Engineer: The target is an archaeal Roadblock/LAMTOR2 domain-containing protein, and the site is a stretch of strand flanked by helices and loops. How does a nanobody satisfy backbone polar groups, greasy side chains and scattered charges all at once?

Target: MKPGEAIKIRGIIGAGIFDVSGRLITYSSKTLTPEQADSTAMLCGTVYNLIGSIASLYSRFCGLRMDPVRRIDIYSSDFAISLMCSSRGCAGIIYNVNEIGKEKVEELLEGMVESIE

Starting nanobody: QVQLVESGGGLVQAGGSLRLSCAASESDDSIKSVGWFRQAPGPEREFVATIFLRSGSTYYRNSVKGRFTISRDNAKNTVYLQMNNMKPEDTAVYYCAANLTYSYGDESAYDYWGQGTQVTVSS

Predicted complex (target, then binder):
Amino acid sequence: MKPGEAIKIRGIIGAGIFDVSGRLITYSSKTLTPEQADSTAMLCGTVYNLIGSIASLYSRFCGLRMDPVRRIDIYSSDFAISLMCSSRGCAGIIYNVNEIGKEKVEELLEGMVESIE
Amino acid sequence: QVQLVESGGGLVQAGGSLRLSCAASESDDSIKSVGWFRQAPGPEREFVATIFLRSGSTYYRNSVKGRFTISRDNAKNTVYLQMNNMKPEDTAVYYCAANLTYSYGDESAYDYWGQGTQVTVSS
Repeated sequence: MKPGEAIKIRGIIGAGIFDVSGRLITYSSKTLTPEQADSTAMLCGTVYNLIGSIASLYSRFCGLRMDPVRRIDIYSSDFAISLMCSSRGCAGIIYNVNEIGKEKVEELLEGMVESIE
Repeated sequence: QVQLVESGGGLVQAGGSLRLSCAASESDDSIKSVGWFRQAPGPEREFVATIFLRSGSTYYRNSVKGRFTISRDNAKNTVYLQMNNMKPEDTAVYYCAANLTYSYGDESAYDYWGQGTQVTVSS
């Protein structure tokens, strides 16, 4: 699934593909300017790397395997950012939590990550 | 109904320069960006460059960054792709495309497409 296809689904505000360093590769949104999308990708990459480091440390300290991180969700009352990464890159979705559920968003993220070349 | 017409394609020697033009049939304030895609023999078009019309921000495929420059002339409803230091791998049909959403790099987001112009780089 590509970002342009994802934004056609009700509740999806923006969708993008970025690398683990937070460089935006492709995106689509009805409302996010490219500068906003670039900043969002940088934030997502930073969060992914930070949370990944914490998960690795916690795994060693507590013996509970928390790495690699499968999914990160950042929720507010009305909107969320969710991301998922693989060895090929990362997918992110910005959405309205009142219009689309987290299980559907996970399905979309999986489809987007699998489409990364 | 906006129509896009590419021009400026042709034959150029490696290391040479070429400028493509994408003229729109009319002004349309709902268009968010104009970009260039290219297709060598094979099934997939690849992103080349995009310019966002409101901000003037530009985005490029890594392999053309520093060699290609996208720009616009609002008075003529025209977007240009200046291609410098051209290489044989730049040989392709170049397509101009416009979208009504904010997007770059994703051909599925583009609503209007030109007919294409052939660019051939000889060694």

Analyst: At the outset, its CDR3 loop pairs with that strand, while CDR2 meets a neighbouring helix. All structures and binding effects here come from computation, not laboratory measurement. Numbering runs sequentially along each chain, with no antibody scheme.

Engineer: Every mutation is in the binder, and each round is compared with the working design, the best so far. Take tyrosine 104 to phenylalanine, in CDR3. Stronger binding or weaker?

Analyst: Stronger, as predicted, so it enters the working design. Tyr104 packs against the target's Leu24, Tyr27 and Pro34 and hydrogen-bonds to Asp38. Phe104 gives up Pro34 and Asp38 but lies along Leu24 through Tyr27, keeping the backbone pairing with Tyr27 and adding a backbone hydrogen bond to Thr26. Shedding the hydroxyl seems to let the ring settle against the strand.

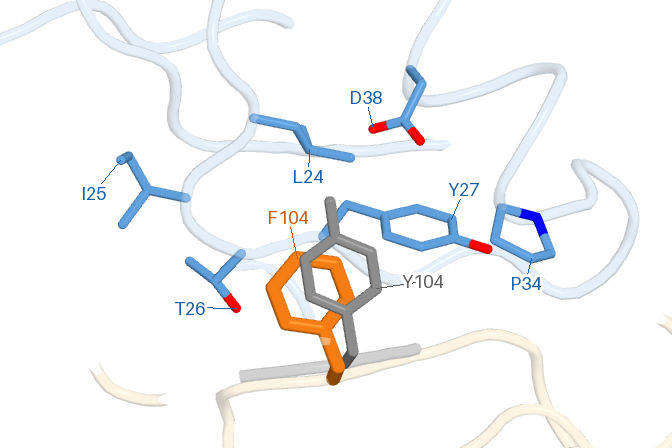
Tyrosine 104 to phenylalanine, old side chain gray and new orange, with the target's Leu24 through Tyr27, Pro34 and Asp38 in blue. Only one of the repeated predictions is pictured each time, with dashes for its possible hydrogen bonds; some don't hold up in repeat predictions, and the text doesn't count them.

Engineer: Does binding get worse or better with serine 103 to glycine, serine 108 to aspartate and alanine 109 to proline together?

Analyst: Most likely neither, by the prediction, so none is kept. Gly103 loses serine's hydrogen bonds to the target's Tyr27 backbone and Ser28. Asp108 sits near the like-charged Glu5, and position 109 only grazes the target either way. The contacts don't explain why those apparent costs leave no mark.

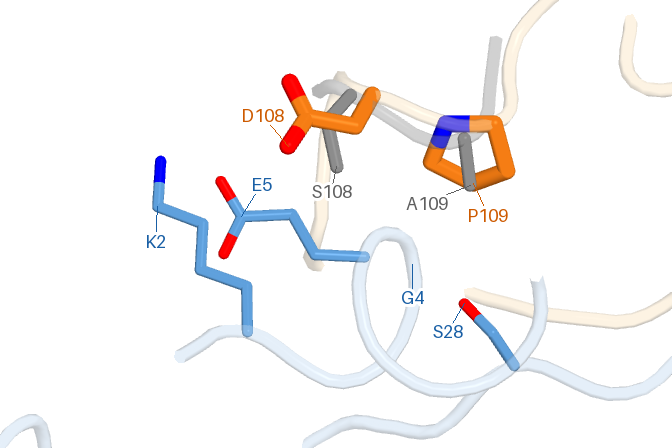
Serine 108 to aspartate and alanine 109 to proline, with the target's Lys2, Gly4, Glu5 and Ser28.

Engineer: With phenylalanine 104 to valine, would you call the result a stronger or weaker binder?

Analyst: A weaker one in the model, so Phe104 stays. Valine still pairs with and packs against the target's Tyr27, but loses Leu24, Ile25 and Thr26. It is hydrophobic, yet probably too short to cover the surface a ring does.

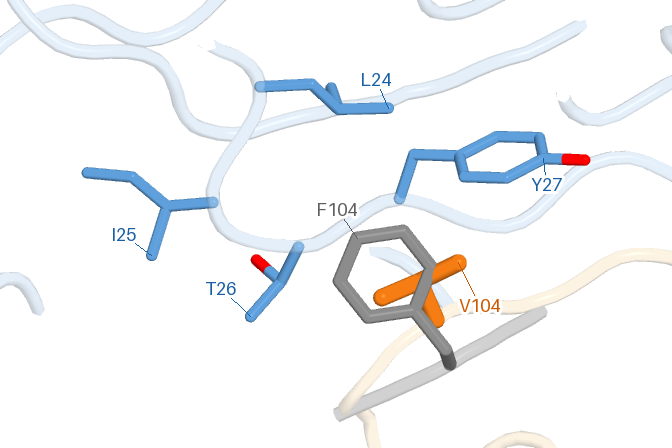
Phenylalanine 104 to valine, with the target's Leu24, Ile25, Thr26 and Tyr27.

Engineer: Does tyrosine 102 to threonine strengthen the hold on the target?

Analyst: No, predicted binding gets far weaker. Tyr102, in CDR3, lies across the target's Tyr27 and Thr31 through Pro34, and pairs backbones with Ser29. The variant has no reliable placement, so I can only infer that threonine's short, branched shape suits this spot poorly.

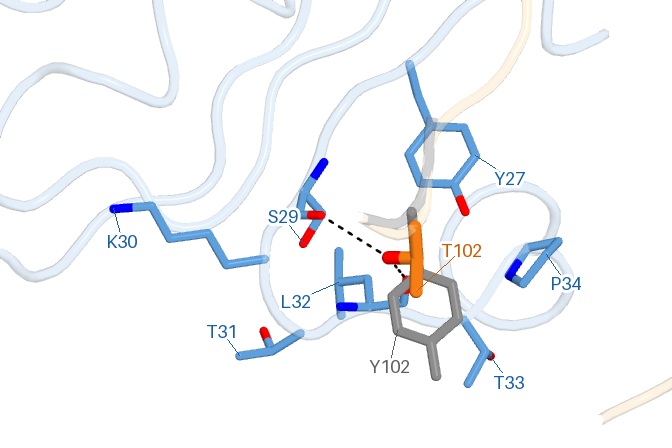
Tyrosine 102 to threonine, with the target's Tyr27 and Ser29 through Pro34.

Engineer: And tyrosine 102 to asparagine: stronger or weaker?

Analyst: Neither; the prediction is about equal, and Tyr102 remains. Asn102 keeps the pairing with the target's Ser29, packs against Tyr27 and Leu32, and hydrogen-bonds to the Leu32 backbone. The binder's Tyr59 also gains a bond to the target's Pro34 backbone. Polar contacts may be compensating for lost packing, so a ring is not essential here.

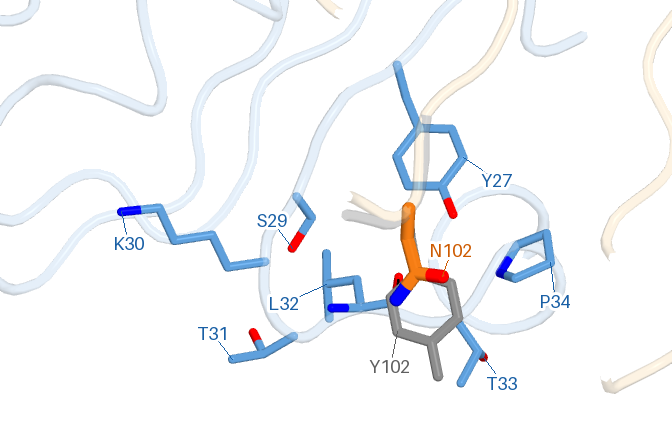
Tyrosine 102 to asparagine, with the target's Tyr27 and Ser29 through Pro34.

Engineer: In CDR2, is binding worse or better with phenylalanine 52 to leucine?

Analyst: Far worse, the model suggests. Phe52 rests against the target's Tyr27 and Pro34, and with leucine no convincing complex emerges. Flat aromatic faces stack well on proline rings, which a branched aliphatic side chain may be unable to imitate.

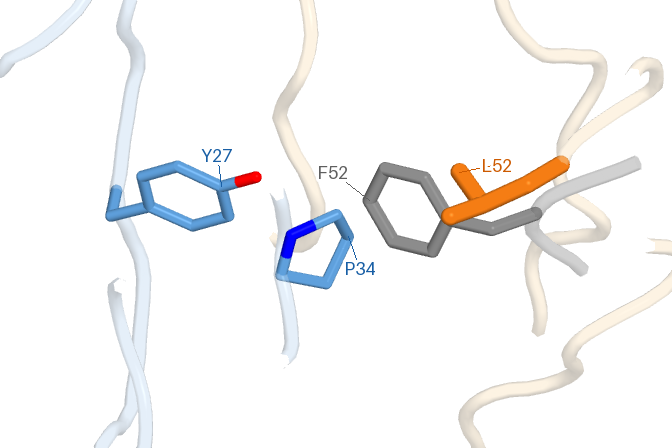
Phenylalanine 52 to leucine, with the target's Tyr27 and Pro34.

Engineer: Would glycine 105 to glutamine make a stronger or weaker binder?

Analyst: A much weaker one is predicted. Gly105 only brushes the target's Thr26, right beside the stretch where CDR3 pairs with the strand. The variant's position on the target is uncertain, but a side chain this long plausibly has no room there.

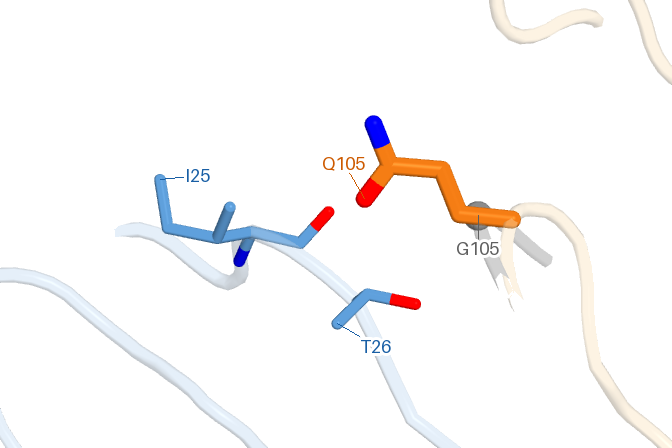
Glycine 105 to glutamine, with the target's Ile25 and Thr26.

Engineer: Does tyrosine 59 to threonine, in CDR2, tighten the grip?

Analyst: No, the computed grip is far weaker, with no dependable binding arrangement. Tyr59 packs against the target's Pro34 and Asp38 and hydrogen-bonds to Asp38. Threonine also has a hydroxyl, but presumably can neither carry it that far nor replace the ring.

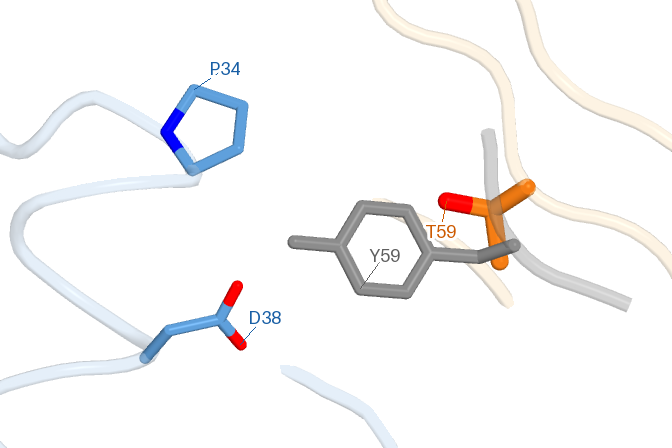
Tyrosine 59 to threonine, with the target's Pro34 and Asp38.

Engineer: Pick the word for glycine 105 to leucine: stronger or weaker?

Analyst: Weaker, and by a wide predicted margin. Where glycine skims the target's Thr26, leucine leaves the model unable to dock the binder with confidence. Polar glutamine and greasy leucine fare alike, which points to bulk as the likely problem.

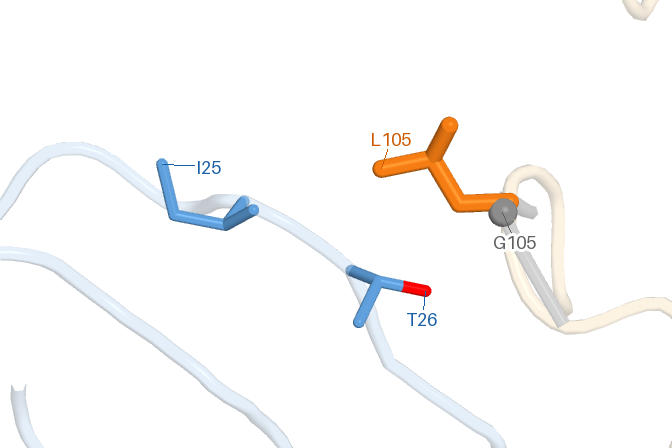
Glycine 105 to leucine, with the target's Ile25 and Thr26.

Engineer: Is it worse or better with glycine 105 to alanine?

Analyst: Better, by the prediction, and Ala105 joins the working design. It lightly touches the target's Ile25 as well as Thr26, and the binder's Tyr102 gains packing against the target's Lys30. A methyl group may be small enough to fit while making the loop less floppy than glycine does.

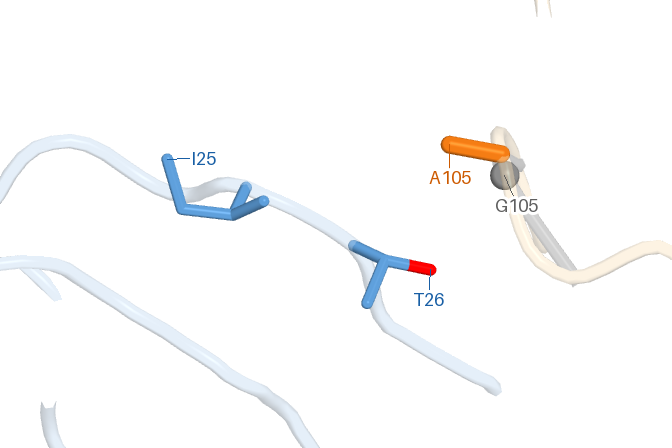
Glycine 105 to alanine, with the target's Ile25 and Thr26.

Engineer: Combine tyrosine 59 to phenylalanine, serine 103 to glutamate and phenylalanine 104 to arginine. A stronger or weaker binder?

Analyst: Far weaker in the model, with no trustworthy pose, so all are dropped. Phe59 lacks the hydroxyl that bonds to the target's Asp38. Glu103 replaces a small group bonded to Tyr27 and Ser28, and Arg104 puts a charge where a ring covers Leu24 through Tyr27. Any could hurt, and this round cannot separate them.

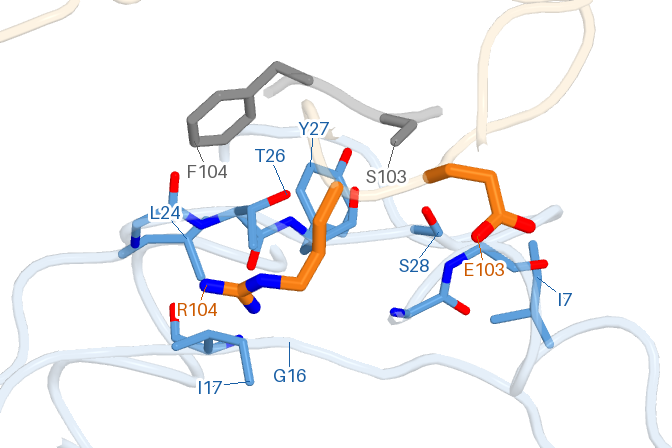
Phenylalanine 104 to arginine and serine 103 to glutamate, laid onto the earlier design's pose, with target residues including Ile7 and Leu24 through Ser28.

Engineer: Does tyrosine 102 to phenylalanine strengthen binding?

Analyst: No, predicted binding stays roughly where it is, and so does the working design. Phe102 reproduces tyrosine's packing against the target's Tyr27 and Lys30 through Pro34, along with the Ser29 backbone pairing. The hydroxyl appears dispensable.

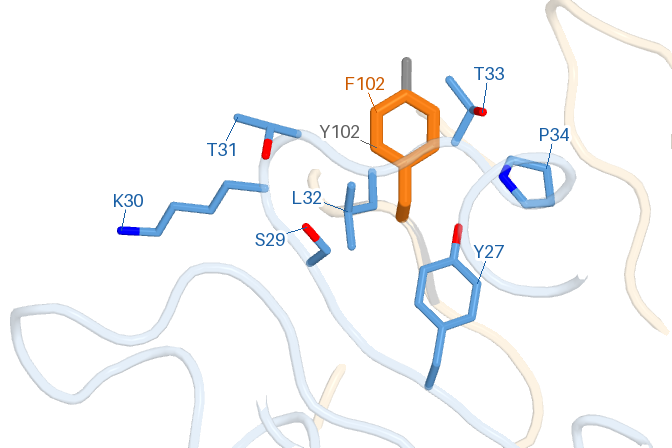
Tyrosine 102 to phenylalanine, with the target's Tyr27 and Ser29 through Pro34.

Engineer: Now threonine 101 to isoleucine, tyrosine 102 to phenylalanine and serine 108 to threonine, all in CDR3. Stronger or weaker?

Analyst: Stronger, as computed, and all three are carried forward. Ile101 keeps threonine's contact with the target's Ile7 and also reaches Lys30, whose long hydrocarbon stem can suit a greasy partner. Thr108 packs against Lys2, which serine only grazes, while Phe102 keeps tyrosine's contacts. Since Phe102 alone makes little difference, the added packing is a plausible cause, but no single mutation can claim it.

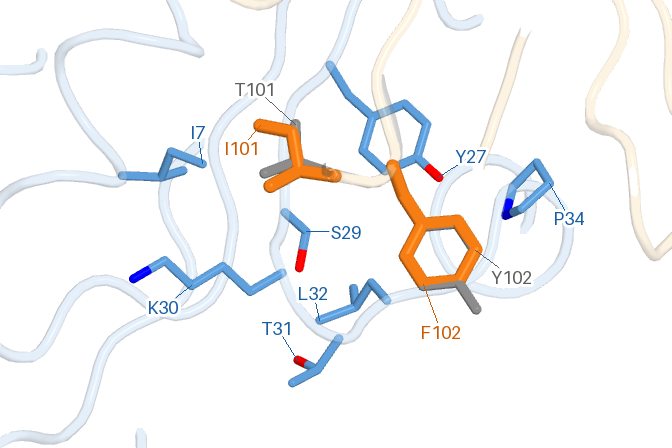
Tyrosine 102 to phenylalanine and threonine 101 to isoleucine, with target residues including Ile7, Tyr27 and Lys30.

Engineer: Does binding get worse or better with tyrosine 110 to alanine?

Analyst: Better, the model indicates, so Ala110 is kept. Neither side chain makes lasting contact with the target, so the effect looks indirect. The binder's Ala105 gains a backbone hydrogen bond to the target's Thr26, Asp106 bonds to Ser28, and Glu107 forms a salt bridge with Lys2. Removing the ring may let CDR3 seat itself more closely.

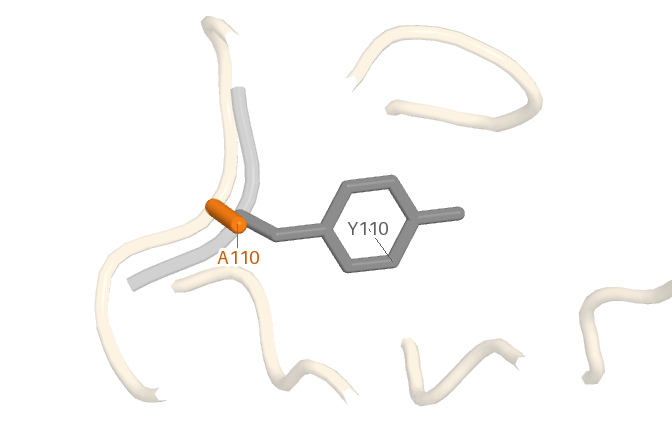
Tyrosine 110 to alanine, with no target residue near enough to be drawn.

Engineer: Would isoleucine 101 to arginine give a stronger or weaker binder?

Analyst: A far weaker one is expected, so Ile101 stays. Arginine holds no steady contact where isoleucine packs against the target's Ile7 and Lys30, and the binder's Phe102 loses Lys30 too. A positive charge is probably unwelcome between a hydrophobic side chain and a lysine.

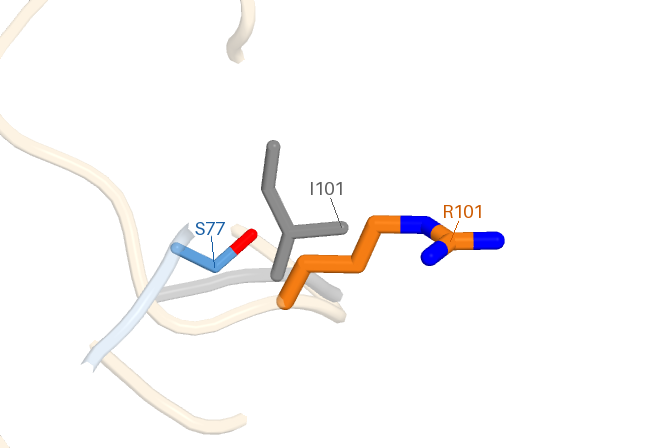
Isoleucine 101 to arginine, with the old binder laid onto the new pose and the target's Ser77 drawn.

Engineer: In the current working design, does phenylalanine 52 to leucine strengthen the hold?

Analyst: No, predicted binding is again far weaker. Leu52 keeps the target's Pro34 but loses Tyr27. The binder's Ser55 and Ser57 lose their hydrogen bonds to the target's Glu35, and Tyr59 loses its bond to Asp38, despite new CDR3 contacts at Pro3 and Gly4. The ring seems to position CDR2 for its polar contacts.

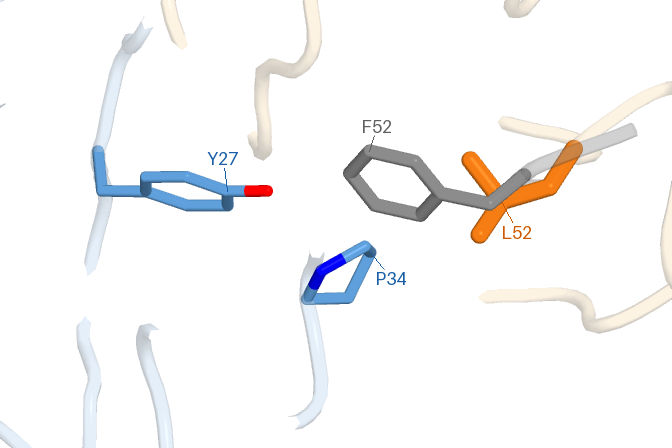
Phenylalanine 52 to leucine, with the target's Tyr27 and Pro34.

Engineer: And aspartate 106 to serine: stronger or weaker?

Analyst: Much weaker in the prediction, with no settled placement on the target. Asp106 hydrogen-bonds to the target's Ser28 and to the backbone of Gly4, near the start of a helix. A carboxylate suits the exposed backbone amides at such a spot, and the shorter, neutral serine probably cannot span both partners.

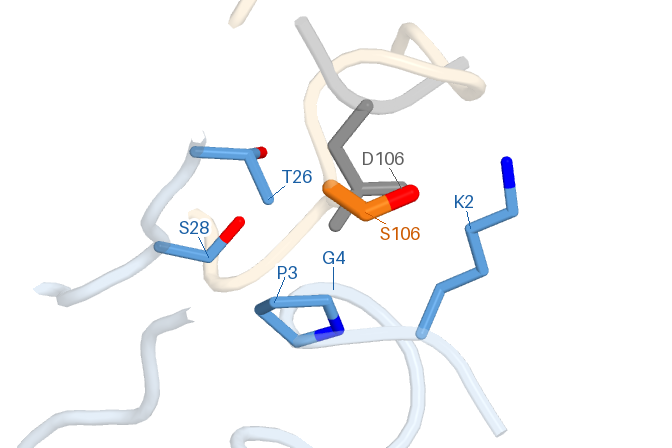
Aspartate 106 to serine, laid onto the earlier design's pose, with the target's Lys2, Pro3, Gly4, Thr26 and Ser28.

Engineer: Which design comes out best overall?

Analyst: The one from round fourteen, with Ile101, Phe102, Phe104, Ala105, Thr108 and Ala110. It is predicted to bind far better than the start, with a confidently modelled interface.

Final nanobody: QVQLVESGGGLVQAGGSLRLSCAASESDDSIKSVGWFRQAPGPEREFVATIFLRSGSTYYRNSVKGRFTISRDNAKNTVYLQMNNMKPEDTAVYYCAANLIFSFADETAADYWGQGTQVTVSS

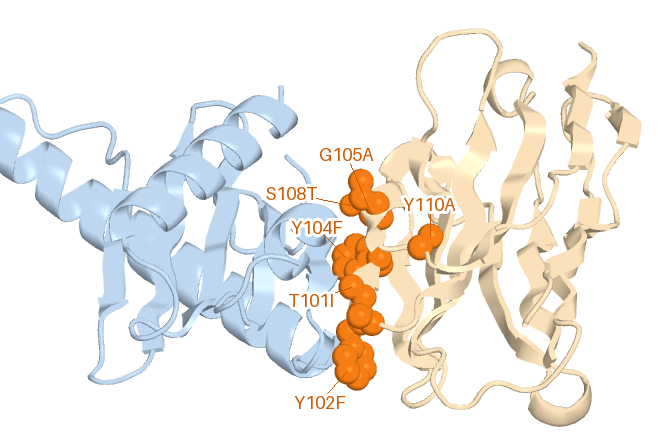
The whole final complex, target pale blue and binder pale orange, with side chains that differ from the start as orange spheres.

Engineer: So what does this target want from a binder?

Analyst: The predictions favor a CDR3 whose backbone pairs with the target's Thr26, Tyr27 and Ser29. Along it, they favor phenylalanine at 104 to cover Leu24 through Tyr27, alanine at 105, and aspartate at 106 to link Gly4 and Ser28. Position 102 accepts either aromatic ring tried, or asparagine. Isoleucine at 101 and threonine at 108 help as part of a combination, and alanine at 110 appears to help the loop settle. In CDR2, the models favor Phe52 against the target's Tyr27 and Pro34, and Tyr59 reaching Asp38, with Ser55 and Ser57 bonding to Glu35.

They argue against bulk at 105, arginine at 101, threonine at 102, serine at 106, and trading the rings at 52, 59 or 104 for smaller side chains.